User: A lysine on one of this target's loops has several side chains of a nanobody gathered around it. The target is HicA, the toxin of a toxin-antitoxin pair from Nitratiruptor, possibly just one domain of it.

Target: MGLHKLQKKLEKIFSHPIPANLDWRGVENLLKHLGFTVEYTKKNHIKVIDKEGKELLLIVHNHEINSKEEITKLKHFLQEHGITDQIKL

Starting nanobody: QVQLVESGGGSVQAGGSLRLSCAASGYTFSLLHYGWFRQAPGKEREGVAALTVLGGKTYYADSVKGRFTVSLDNAKNTVYLQMNSLKPEDTALYYCAALNSPVTDGLPPSVYDYWGQGTQVTVSA

How do they meet?

Advisor: All structures and outcomes here are computed, not measured, with each predicted complex judged at its interface. Numbering runs sequentially along each chain, not by an antibody scheme.

That lysine is the target's K51. In the binder's CDR3, L99 and S101 lie against it, D113 forms a salt bridge with it, and P102 and V111 make backbone hydrogen bonds to it. The binder's V103 and T104 meet target E52, while L54 in CDR2 rests on target I87.

User: What does D105N+V111R do to the binder?

Advisor: It is expected to hurt, so the starting design remains the current lead. D105 only grazes target E52, and V111 makes its backbone bond to target K51. The variant cannot be placed reliably, so its contacts are unknown. Removing an acid and adding an arginine near a lysine may be unfavorable.

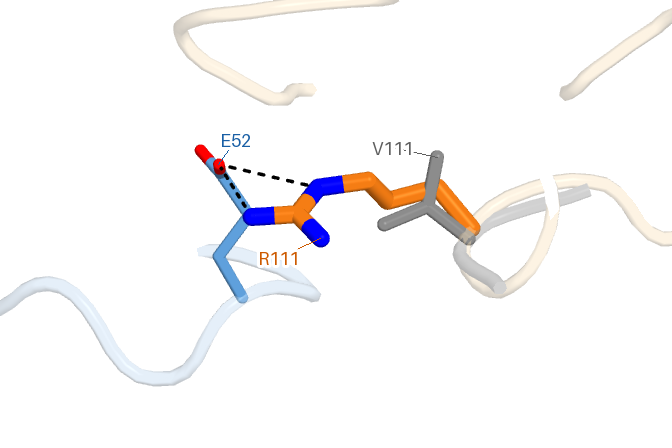
V111R near target E52, with the old side chain gray, the new one orange and target residues blue. Each close-up shows one of several predicted models, with close polar atoms joined by dashes; some don't hold up in repeat predictions, and the text doesn't count them.

User: And G55Y+D113T?

Advisor: This pair is inferior by the score, with no dependable pose. G55 in CDR2 sits at the fringe of target G82 and I87, where tyrosine adds considerable bulk. Threonine lacks the charge for D113's salt bridge to target K51. Either edit could be responsible.

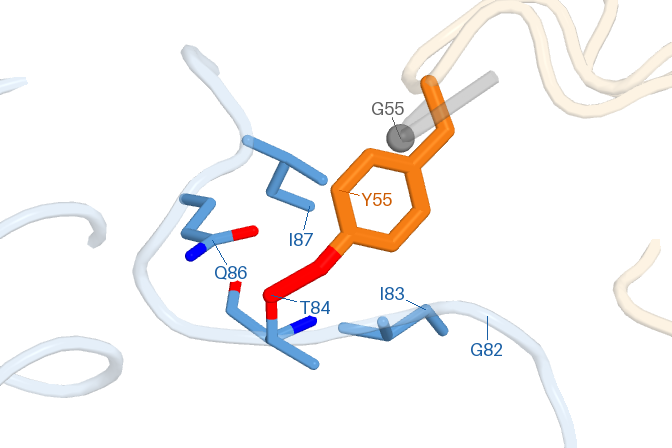
G55Y with target G82, I83, T84, Q86 and I87.

User: What about K57R+S101A?

Advisor: These edits are expected to help, and they become the current lead. In CDR2, K57 hardly reaches target E80, whereas R57 lies against target G82, perhaps because its flat guanidinium group suits exposed backbone. A101 keeps serine's contact with target K51 without the hydroxyl. The trial does not separate their contributions.

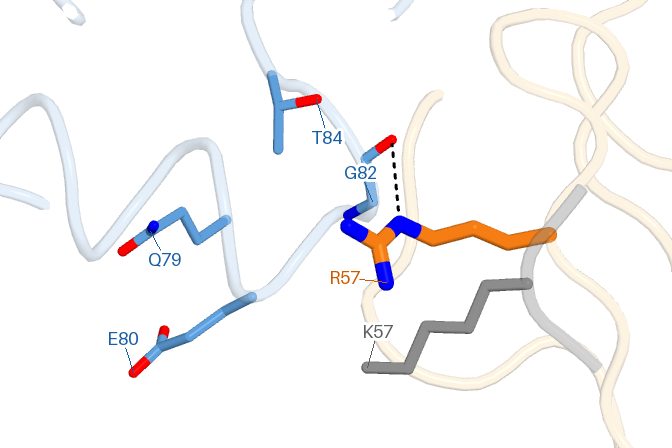
K57R with target Q79, E80, G82 and T84.

User: How does L99I+P102T+D105Y fare?

Advisor: It is far inferior by the score, and no trustworthy pose emerges. In the current lead, L99 rests on target K51, P102 covers target G35 and F36, and D105 skims target E52. Two side chains that branch next to the backbone, plus a large ring, may reshape CDR3.

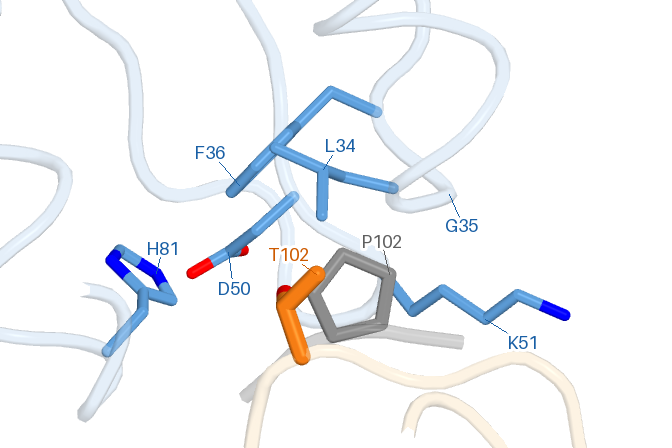
P102T with target L34, G35, F36, D50, K51 and H81.

User: What happens with P102Y+V111W?

Advisor: Expect it to hurt badly. Aromatic rings replace the compact proline over target G35 and F36 and a valine that now only brushes target K51 and E52. Crowding is plausible, but the variant's placement is too uncertain to show it.

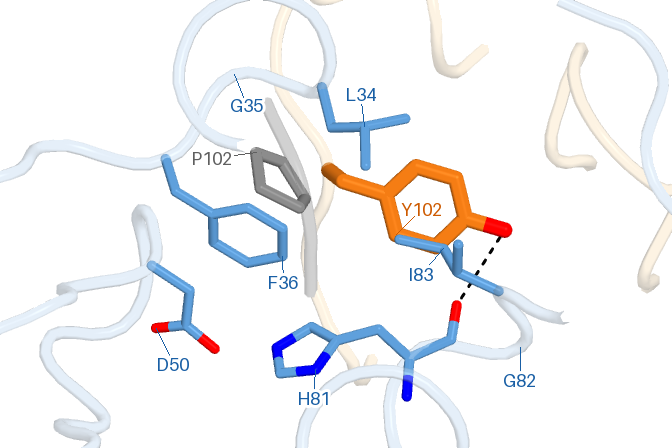
P102Y with target L34, G35, F36, D50, H81, G82 and I83.

User: And P102T+V111A?

Advisor: The score puts this far below the current lead, again without a reliable pose. Alanine trims a valine that has little contact with the target. Threonine brings a hydroxyl to proline's spot beside target F36 and removes the ring's restraint on the loop. P102T is shared with another poor variant, but neither isolates it.

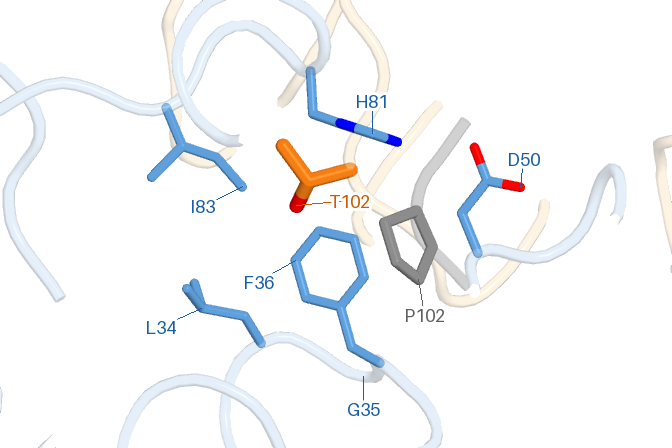
P102T, with the variant laid onto the earlier design's pose, beside target L34, G35, F36, D50, H81 and I83.

User: What does P102L+D105S+P108T do?

Advisor: It is expected to help greatly and takes over as the current lead. Where proline covers target G35 and F36, L102 nestles among target L34, F36, H81 and I83, and its backbone hydrogen bond moves from target K51 to L34. Leucine seems to fill a largely hydrophobic pocket.

S105, like the aspartate it replaces, only grazes target E52, and T108 comes just within reach of it. Elsewhere, the binder's L32 meets target L34, A101 meets target G35 and R57 bonds to the backbone of target Q79, while T104 leaves target E80. The gain belongs to the three edits together.

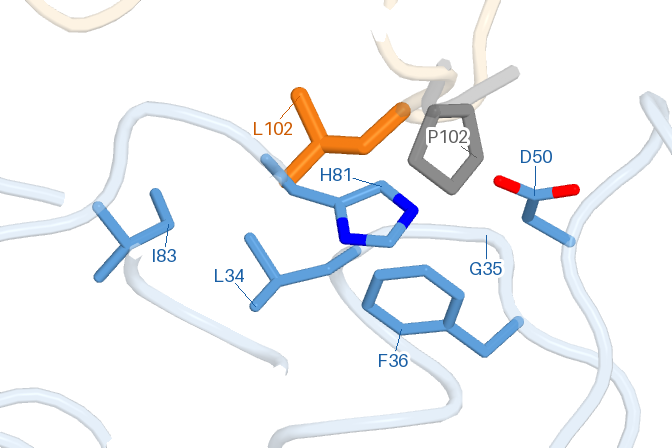
P102L with target L34, G35, F36, D50, H81 and I83.

User: How about G55S+V103L?

Advisor: This variant is superior by the score, making it the current lead. G55 is marginally in touch with target I87, while S55 settles against target G82, and the neighboring L54 gains target I83. L103 lies along target K51 and E52 just as valine does. A snugger CDR2 may contribute, though neither edit is tested alone.

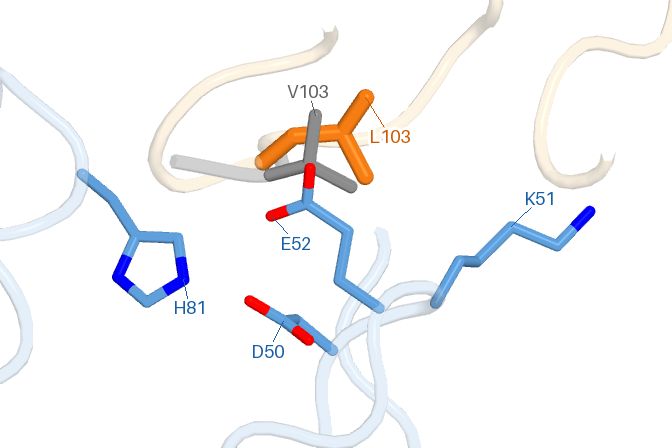
V103L with target D50, K51, E52 and H81.

User: What comes of N100R+V111A?

Advisor: The score is about level, so the current lead stays. Position 100 remains peripheral, near target G35. V111 by now rests against target K51 and E52, whereas A111 keeps K51 and adds a backbone hydrogen bond to it. The binder's T104 trades its side-chain bond to target E52 and its packing with target K54 and H81 for bonds to target D50, and L107's backbone bonds to target E52. These gains and losses may cancel.

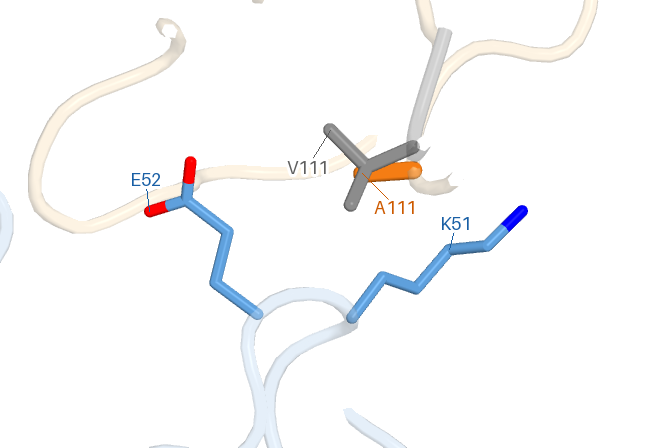
V111A with target K51 and E52.

User: And L31I+N100R+V111A?

Advisor: It is expected to make no real difference, and it is not kept. Neither leucine nor isoleucine at 31, in CDR1, holds a contact with the target, and R100 only skims target G35. A111 again bonds to target K51, while T104 shifts toward hydrogen bonds with target D50 and H81.

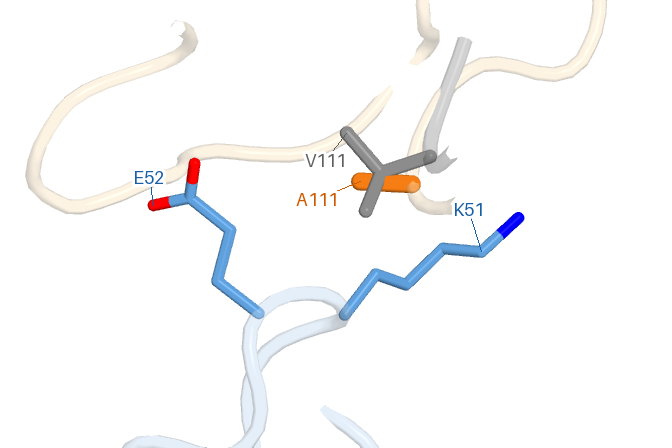
V111A beside target K51 and E52.

User: What about L99Q+A101E+G106T?

Advisor: These are expected to hurt severely, and the model finds no convincing pose. L99 lies against target K51, A101 against target G35, and G106 makes a backbone bond to target E52. Polar or charged groups may suit the first two spots poorly, and threonine could restrict a turn that glycine allows.

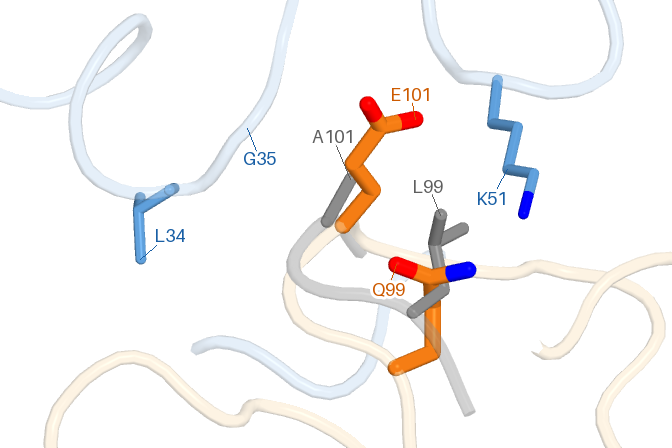
A101E and L99Q with target L34, G35 and K51.

User: How does Y59F+L99S+L102T compare?

Advisor: By the score it is much inferior. F59 loses tyrosine's faint contact with target E80, and S99 scarcely reaches target K51, which L103 also leaves. T102 keeps the backbone bond to target L34 and adds one from its hydroxyl, but no longer packs against that residue. The extra bond apparently does not make up for the lost nonpolar contact.

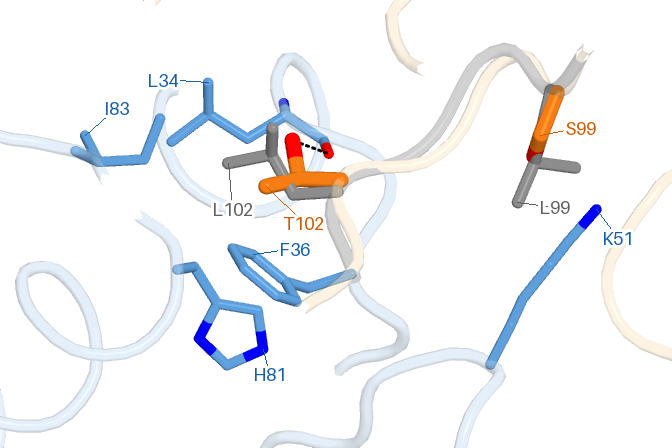
L102T and L99S with target L34, F36, K51, H81 and I83.

User: And T52H+G106E?

Advisor: That pair is expected to hurt. The binder's T52 hardly touches target H81, while H52 bonds to its backbone and meets target G82. However, the nearby L54, S55 and R57 lose contacts with target I83, G82 and Q79, suggesting that histidine displaces CDR2. E106 also gives up glycine's backbone bond to target E52, possibly through repulsion between the acids.

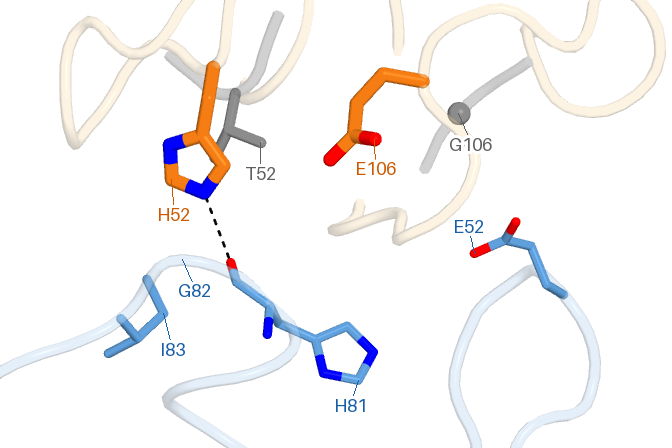
T52H and G106E with target E52, H81, G82 and I83.

User: What does L54Q+L102I do?

Advisor: It comes out far inferior by the score. The binder's L54 touches target I83 and I87, but the more polar Q54 keeps only I87. I102 retains all of leucine's partners in the pocket. The cost may lie in weaker hydrophobic cover at 54, or in a difference of shape at 102 that the contacts do not reveal.

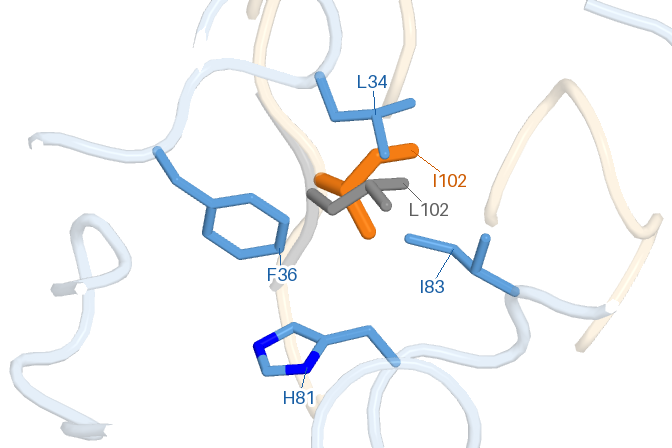
L102I with target L34, F36, H81 and I83.

User: How about F29D+H33V+V111A?

Advisor: This set is expected to help and becomes the current lead. The binder's CDR1 positions 29 and 33 have no lasting target contact before or after. A111 again swaps packing with target E52 for a backbone bond to target K51. T104 turns toward target D50 and H81, and S55 loses its packing with target G82. Similar shifts accompany V111A in the two level trials, so the contacts do not explain this gain.

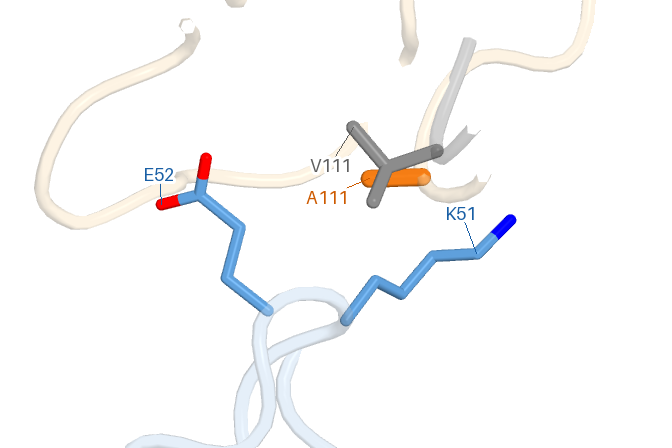
V111A next to target K51 and E52.

User: What happens with L54G+L103I?

Advisor: It should hurt considerably. With no side chain, G54 loses target I83 and only brushes target I87. I103 adds target D50 to leucine's contacts with K51 and E52, while T104 gives up its bonds to target D50 and H81 and returns toward E52 and E80. As with L54Q, uncovering target I83 is a plausible cost, though not an isolated one.

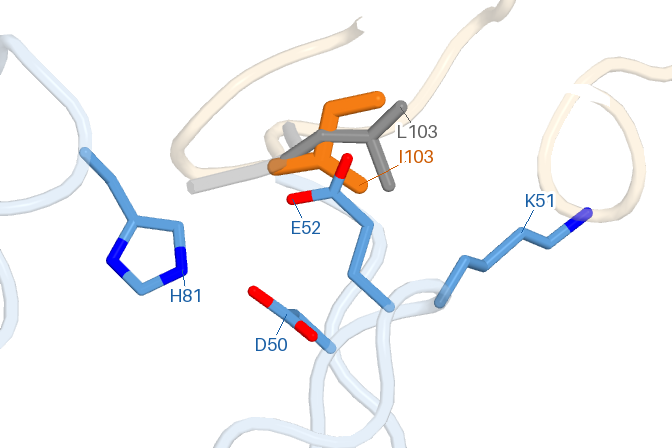
L103I with target D50, K51, E52 and H81.

User: And T52S+L99F+G106L?

Advisor: The score is far inferior, and the pose is unresolved. The binder's T52 is only marginally involved with target H81. Phenylalanine enlarges the side chain against target K51, and leucine replaces the glycine whose backbone bonds to target E52. Either addition of bulk could disturb CDR3.

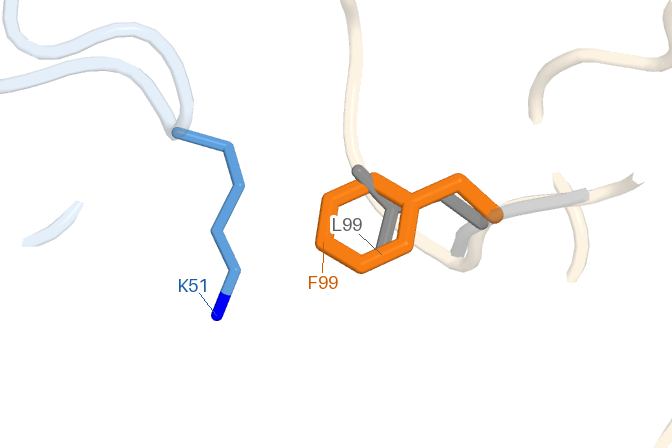
L99F with target K51.

User: What about L102K+S105R?

Advisor: A large loss is expected, with no credible pose. Lysine would bring a charge to the pocket of target L34, F36, H81 and I83, where burying it is probably costly. S105 by now bonds to target E52 through both backbone and hydroxyl, an arrangement that a long arginine may not reproduce despite its complementary charge.

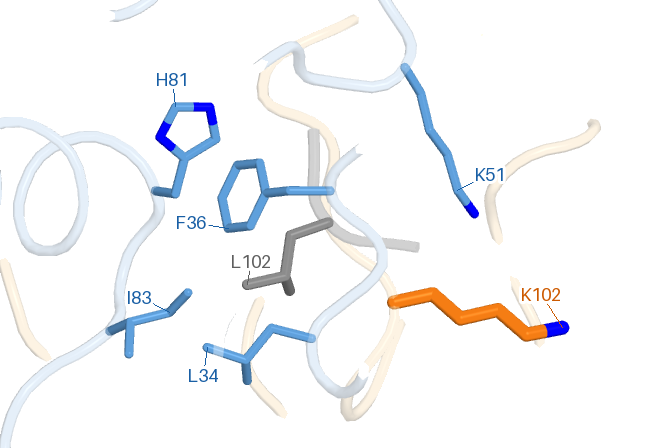
L102K with target L34, F36, K51, H81 and I83.

User: Which design is best overall?

Advisor: It is the one carrying F29D+H33V+G55S+K57R+S101A+P102L+V103L+D105S+P108T+V111A. It is far superior to the start by the score, and its interface is predicted with confidence.

Final nanobody: QVQLVESGGGSVQAGGSLRLSCAASGYTDSLLVYGWFRQAPGKEREGVAALTVLSGRTYYADSVKGRFTVSLDNAKNTVYLQMNSLKPEDTALYYCAALNALLTSGLTPSAYDYWGQGTQVTVSA

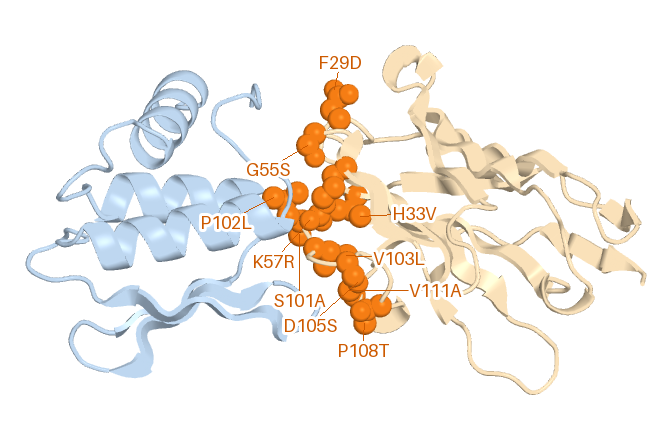
The final complex, with the target pale blue, the binder pale orange and side chains that differ from the start as orange spheres.

User: So what does this target want from a binder?

Advisor: The predictions favor leucine at binder position 102, filling the pocket of target L34, F36, H81 and I83 while bonding to the backbone of L34. They also favor leucine at 54, covering target I83 and I87. Beside it, S55 and R57 bond to the backbone of target G82 and E80.

Target K51 is best served by nonpolar contact from the binder's L99, L103 and A111, with D113 supplying the opposite charge. Target E52 takes backbone hydrogen bonds from binder residues 104 to 108, supported by the hydroxyls of S105 and T108, while T104 also bonds to target D50 and H81. Small side chains seem to suit 105 and 111, and glycine suits 106.

The predictions argue against polar, charged or aromatic side chains at 102, large ones at 111, and replacing L54, L99 or G106. Because these edits all come in combinations, each of those preferences is an inference.